# A two-helix minibinder on the helical face of a putative chaperone

The binder covers a largely helical surface, a hydrophobic strip bordered by charged side chains. The target is a putative molecular chaperone from Verrucomicrobiota, an inactive metal-dependent protease-like protein.

Target sequence: MPTLRQLLASRAPLLLIDSASSVIHVAVWRATGTEPVRERCEEEAGSGVFRATERALARAGFGLADVRAFAFGEGPGSVLGIRTAAAAIRTWRVVNPAPCFAFRGLEVVAAALARPELALIVDARRDSWHVARAGQELARVPSAELAALAGTLALPEGFRHWTPLPAGAERVPYDLPAALEATADAPFFRETEEPEAFLYDVPGYALWTPKVHQAPDRKS

Starting binder, 64 residues: MDDEDEDEKKIEKVLANFLRYLAKFYYKLAKPTTNPEEVSKIYRKILREAKDFAEDMEEEMEYF

The two are predicted to dock like this:
Amino acid sequence: MPTLRQLLASRAPLLLIDSASSVIHVAVWRATGTEPVRERCEEEAGSGVFRATERALARAGFGLADVRAFAFGEGPGSVLGIRTAAAAIRTWRVVNPAPCFAFRGLEVVAAALARPELALIVDARRDSWHVARAGQELARVPSAELAALAGTLALPEGFRHWTPLPAGAERVPYDLPAALEATADAPFFRETEEPEAFLYDVPGYALWTPKVHQAPDRKS
Amino acid sequence: MDDEDEDEKKIEKVLANFLRYLAKFYYKLAKPTTNPEEVSKIYRKILREAKDFAEDMEEEMEYF
Repeated sequence: MPTLRQLLASRAPLLLIDSASSVIHVAVWRATGTEPVRERCEEEAGSGVFRATERALARAGFGLADVRAFAFGEGPGSVLGIRTAAAAIRTWRVVNPAPCFAFRGLEVVAAALARPELALIVDARRDSWHVARAGQELARVPSAELAALAGTLALPEGFRHWTPLPAGAERVPYDLPAALEATADAPFFRETEEPEAFLYDVPGYALWTPKVHQAPDRKS
Repeated sequence: MDDEDEDEKKIEKVLANFLRYLAKFYYKLAKPTTNPEEVSKIYRKILREAKDFAEDMEEEMEYF
């Protein structure tokens, strides 16, 4: 799995989009060893993704045709934001088939914080939470198990919650481009043919089953 | 109830704005070209992306 440093050495200019939080993060790296052009936007995703990208590319001196690789935050987070960014990249790749690389933003931010006592949590719906720790793969736990997690719970800024927030949780920033630069040698990227939002699975359970498949449960 | 209505309106707005972007993107690509087969291929790919995105948004509404 490539690192940011490896991608910049072989595939600059790199266009990154992460819209998992309430802030749409766009960054363009022009070359290895240069500061990225960054844009952020809190507009709704159907407009904000495109406007932030257009501004970032223009300030970097590029058009979409110049992009050598796309980097895509697959979540977890706002499914609406993530799917919009994925659809935008798939649309652009119709005319510029540059490779696409996905990453999980919580893993990046947890690593960048470099605080092994922190468990970053985001509401995963269905009475569960995504959990990220420095140097560990993303996990998913039931809400009832949050209190048993070692260390301090941390809440990244800009994520929606449907269940009550645990007491004593620390607030942390979700500055994805900065977090990636702080972890430039970590192998967070996975090449993908089609960017998609991160799927919701329950660890230790069977694969997702549609409600139509469960119709026999109603016949009694 | 008000939260569910707000989420549905947000999804509809995102979908509408995305589709407007696709239309503009297509017009920029479909300007006169000497290869109508290439324009037709681009059109079909963009239409598939619009369909896939609409299906994604419909699925998201079912989770509310």

All structures and binding effects here are computed, and none is measured. Each design is built on, and compared with, the best so far, called the reference.

## Along the hydrophobic strip

The first design combines K10→F, K13→H and M57→E, and underperforms badly in silico. In the reference, binder K10 lies near target R160, K13 touches target E44, and M57 rests on target L80 and R83. The mutant cannot be placed reliably. A carboxylate beside L80 is a plausible liability, though the mutations are not tested separately.

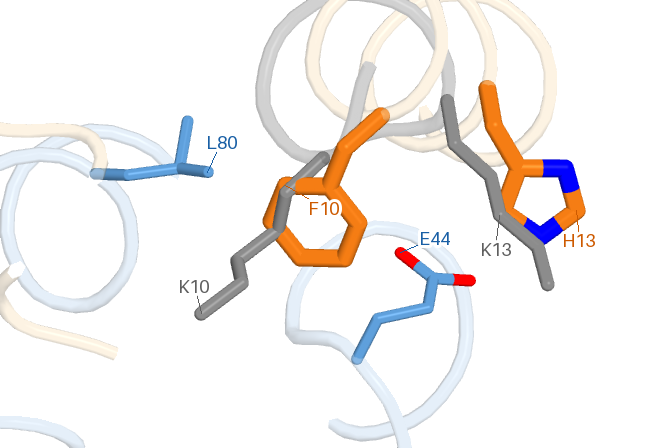
K10→F and K13→H with target E44 and L80; in close-ups, old side chains are gray, new ones orange and target residues blue. Here and below, any dashes link polar atoms that lie close in one sampled model; the discussion ignores those that don't recur across predictions.

F18→W, L22→F and E59→I give a much poorer predicted binder. Binder F18 had fitted against target F50 and A87, L22 against T91, and E59 had paired with R83. No dependable pose remains. The larger rings may crowd the strip, and isoleucine cannot form the salt bridge.

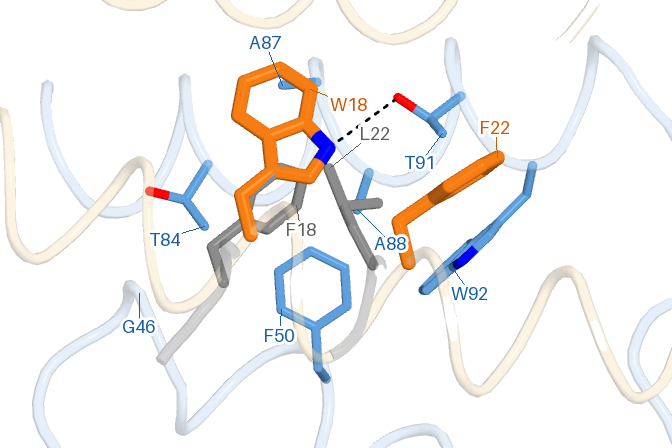
F18→W and L22→F with target F50, A87, T91 and W92.

With Y21→M, F25→L and E60→D, the design underperforms in silico. M21 lies along target S47, F50 and R51 but lacks the tyrosine's hydrogen bond to W92. L25 only grazes target T91 and W92, which phenylalanine covered. D60 keeps the salt bridge to target R83 but no longer reaches V79. The smaller side chains at 25 and 60 may leave too little surface buried.

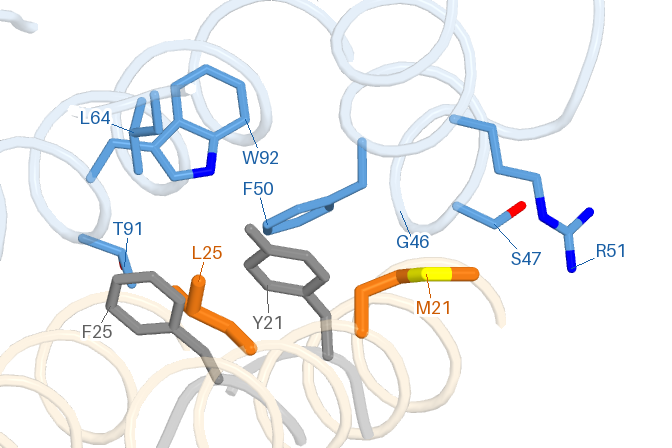
Y21→M and F25→L with target S47, F50, R51, T91 and W92.

Next, K45→H with F53→W yields a poorer predicted binder. H45 adds to the lysine's contact with target V94, touching R90 and hydrogen bonding to T91. But W53 touches T84 alone, where phenylalanine also met A87, and the binder shifts. The indole may be too bulky to sit so close to the target helix.

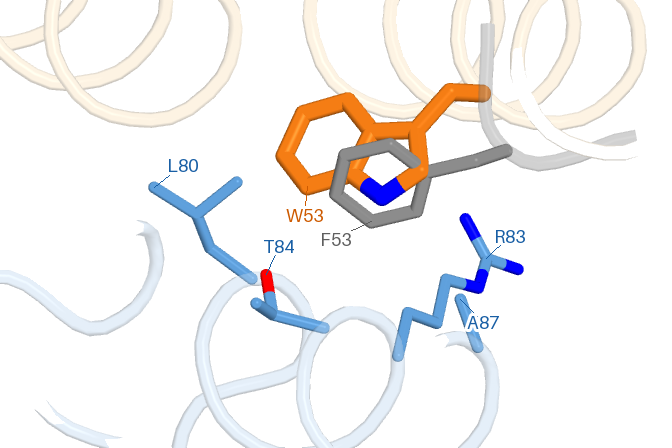
F53→W with target L80, R83, T84 and A87.

D7→L, F53→I and E60→D together underperform the reference in silico. The original residues paired with target R160, covered T84 and A87, and bridged V79 and R83, respectively. The new pose is too uncertain to show what replaces those contacts. This second setback involving D60 hints that glutamate's extra length is useful.

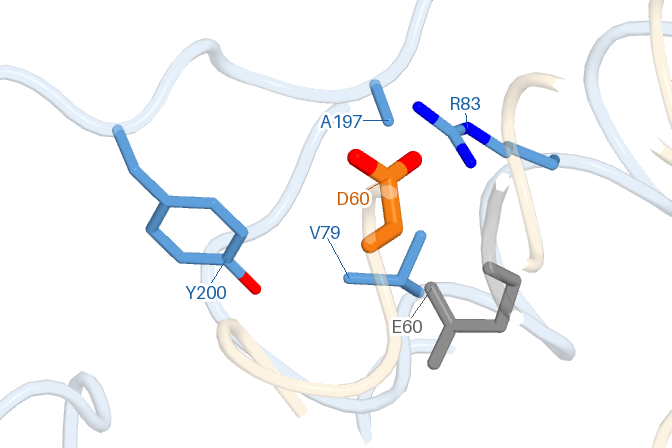
E60→D, overlaid on the reference pose, with target V79 and R83.

Combining I11→W and Y21→I makes a far poorer predicted binder. Binder I11 had touched target L80, while Y21 engaged F50 and W92. The model finds no convincing placement. Tryptophan might overfill the space by L80, or the branched isoleucine might fit badly beside F50.

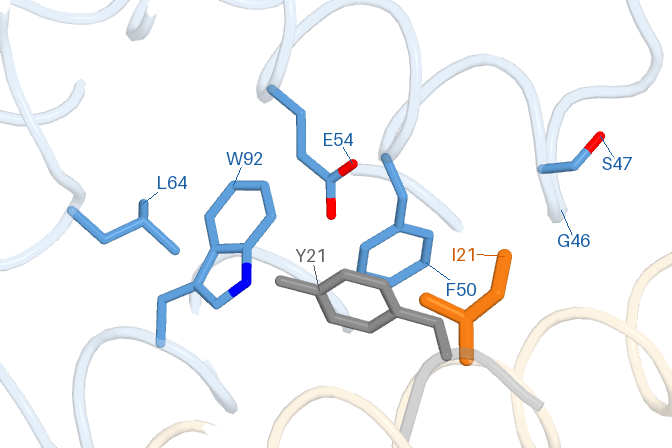
Y21→I with target S47, F50 and W92.

## The flanks of the strip

The pair N17→G and D52→R outperforms the reference in silico. G17 gives up the asparagine's hydrogen bond to target E44 and just brushes G46 and S47. Whereas D52 had no consistent partner, R52 forms salt bridges with target E194 and E196 and lies against R90 despite their like charges. The salt bridges could explain the gain, as could extra room near G46. Both mutations carry forward.

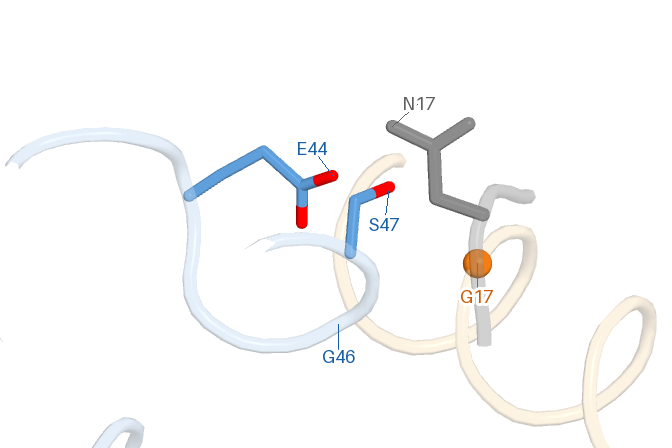
N17→G with target E44, G46 and S47.

G17→L, K45→L and E49→H produce a much poorer predicted binder. L17 presses against target G46, and L45 keeps the contact with V94. H49 trades the salt bridge to target R90 for a hydrogen bond to its backbone. Crowding at 17 is one possible cause. New contacts elsewhere, from binder F53 to target R83, D56 to R90 and Y63 to R126, evidently do not compensate.

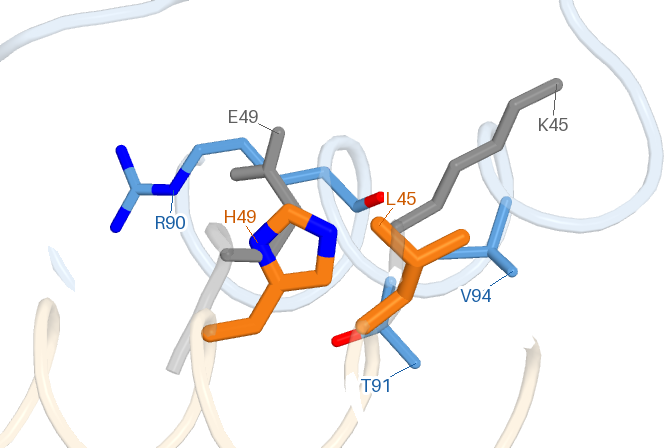
E49→H and K45→L with target R90, T91 and V94.

With D7→F, V14→I and Y21→Q, the result is a better predicted binder. F7 exchanges the salt bridge to target R160 for contact with L80, and I14 touches L80 and T84 where valine touched G46 and L80. Q21 lies on target S47 and F50, so the lost hydrogen bond to W92 appears dispensable. Binder K10 also reaches L80, while K28 and E60 gain salt bridges to target E54 and R125. Fuller burial of L80 may be the benefit, and all three mutations enter the reference.

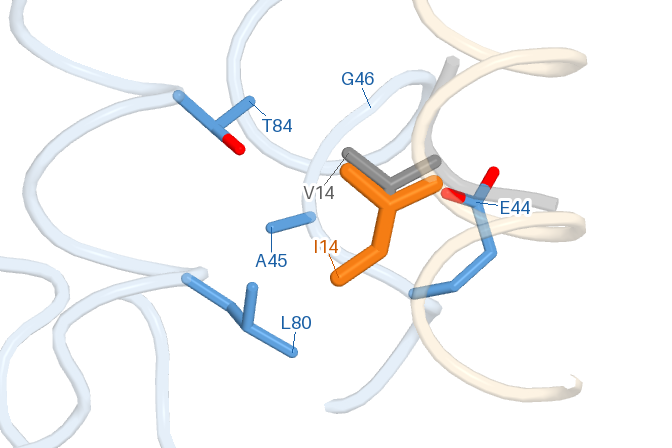
V14→I with target G46, L80 and T84.

Y27→R, R48→K and F53→L outperform that reference in silico. Positions 27 and 48 have no persistent target contact before or after. L53 meets target R83 and A87 instead of T84 and A87, and binder Y63 gains a backbone hydrogen bond with target R126. Leucine may seat the helix better than the bulkier tryptophan or β-branched isoleucine, but the contacts cannot apportion credit. This design becomes the reference.

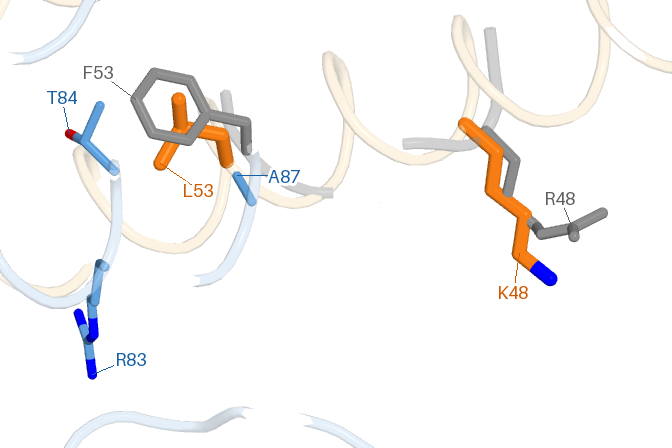
F53→L and R48→K with target R83, T84 and A87.

## The arginine-rich edge and the neighbouring helix contacts

The combination E49→Q, D56→Q and Y63→N underperforms severely in silico. In the reference, E49 pairs with target R90, D56 touches R83 with a backbone hydrogen bond, and Y63 lies on R125 and R126. The mutant has no trustworthy pose. Removing two acids and an aromatic ring plausibly makes a worse match to these arginines.

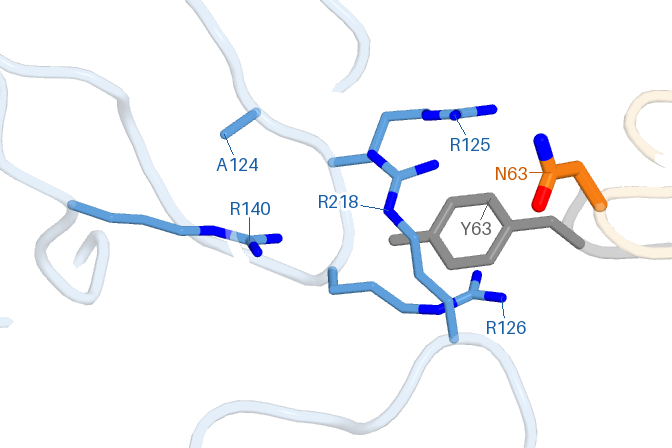
Y63→N, overlaid on the reference pose, with target R125 and R126.

L15→I with D56→Q is also a far poorer predicted binder, with an unresolved placement. Binder L15 made no regular target contact, so suspicion falls on D56, whose charge suits neighbouring target R83. Still, isoleucine could disturb the binder's own fold.

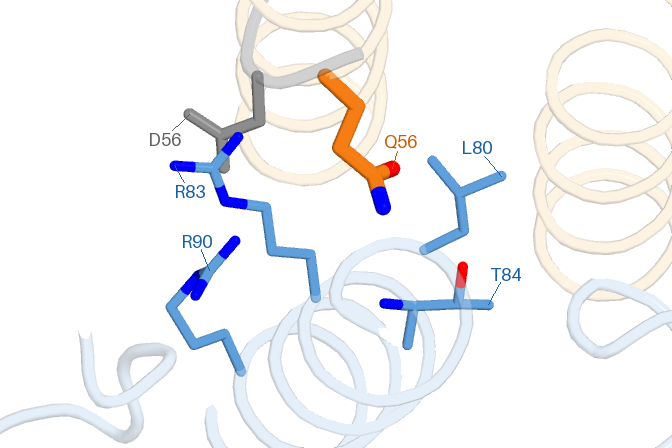
D56→Q, overlaid on the reference pose, with target R83 and R90.

I42→F, R52→N and Y63→F underperform by a wide margin in silico. F42 extends the contact with target V95 to V94. N52, however, loses steady contact altogether, including the salt bridges to target E194 and E196. F63 only skims target R125 and loses the tyrosine's hold on R126. The missing salt bridges are a likely cost.

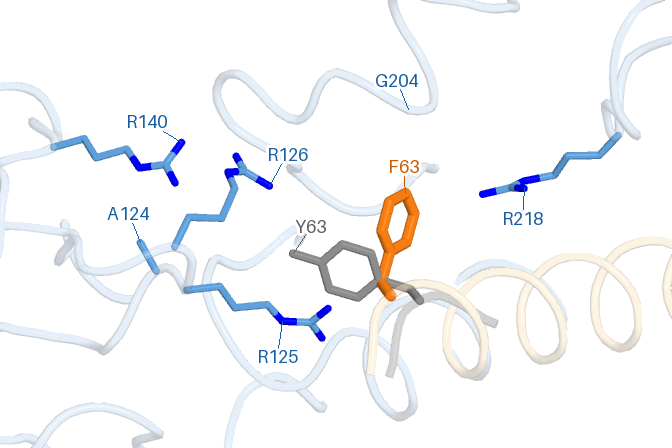
Y63→F with target R125 and R126.

F7→Y, E49→P and Y63→F leave predicted binding about unchanged. Y7 stays on target L80 and adds contact with W162 and a hydrogen bond to R125. P49 touches target R90 and T91 without a salt bridge, and F63 retains R125 but not R126. Binder F64 gains target W162, while E60 loses L80. Gains may offset losses, yet neither the acid at 49 nor the hydroxyl at 63 seems indispensable. The reference stays.

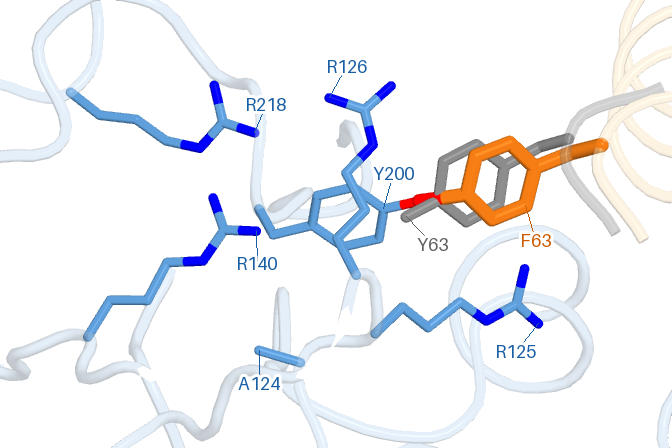
Y63→F with target R125, R126 and Y200.

After K13→R, G17→N and Y63→N, the design is a much poorer predicted binder. K13 had lightly touched target E44, and G17 had skirted E44, G46 and S47. No reliable pose shows the new contacts. Restoring asparagine at 17 may crowd that spot, and N63 again removes the ring from target R125 and R126.

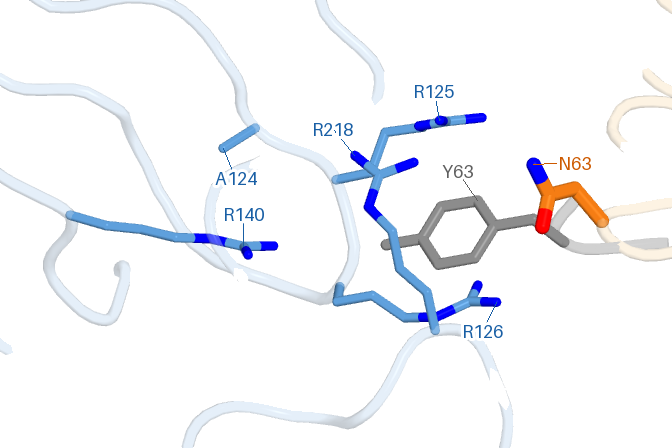
Y63→N, superposed on the reference pose, with target A124, R125 and R126.

I14→Y, E49→I and R52→L underperform heavily in silico. Y14 keeps target L80 but contacts E44 and A45 rather than T84. I49 touches target A87, R90 and T91 without a salt bridge, and L52 loses E194 and E196, merely grazing R218. Binder F18 also loses target A88, E59 its salt bridge to R83, and E60 its contact with L80. The tyrosine may unseat the binder, compounding a second loss of R52.

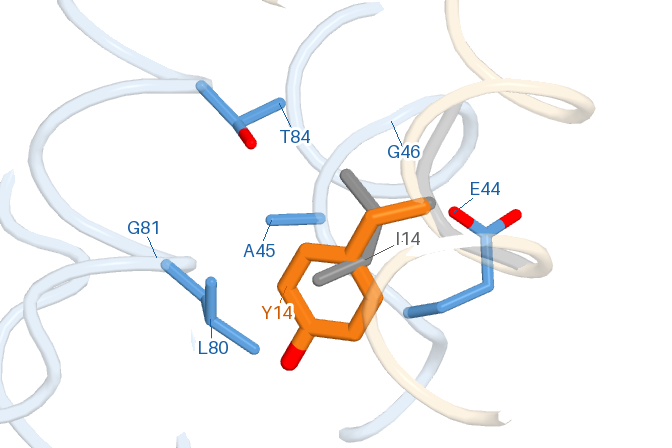
I14→Y with target E44, A45, L80 and T84.

## The assembled interface

The best design carries D7→F, V14→I, N17→G, Y21→Q, Y27→R, R48→K, D52→R and F53→L. It is a far better predicted binder than the start, with a confidently modelled interface.

Final sequence: MDDEDEFEKKIEKILAGFLRQLAKFYRKLAKPTTNPEEVSKIYRKILKEAKRLAEDMEEEMEYF

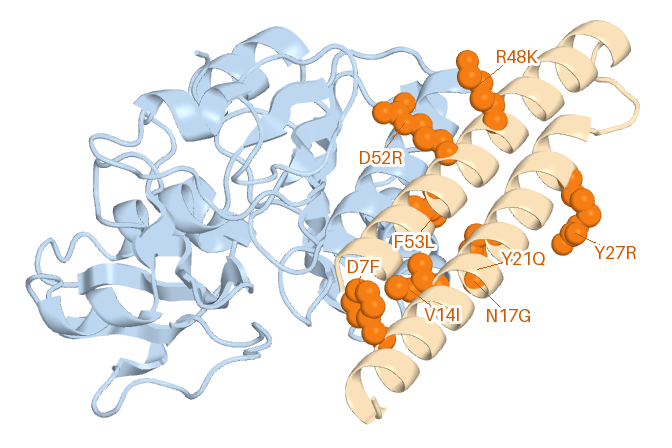
The final complex, with the target pale blue, the binder pale orange and side chains that differ from the start as orange spheres.

Because mutations always came in groups, individual preferences are inferences. The predictions favor a continuous hydrophobic face. Binder F7, I11, I14 and M57 surround target L80; F18 and L53 cover A87; and L22, F25, L29, I42 and I46 cover the stretch from T91 to V95. They also favor glycine at 17 opposite target G46, and glutamine at 21 against S47 and F50.

Around this core, the predictions favor matched charges: binder R52 for target E194 and E196, K28 for E54, and D56, E59 and E60 near R83. An aromatic ring at 63 suits target R125 and R126, while the salt bridge from binder E49 to R90 looks more negotiable. The changes to avoid, on this computed evidence, are oversized rings at 11, 14, 18, 22 or 53, larger residues at 17, shorter ones at 25 or 60, and loss of charge at 52 or 56.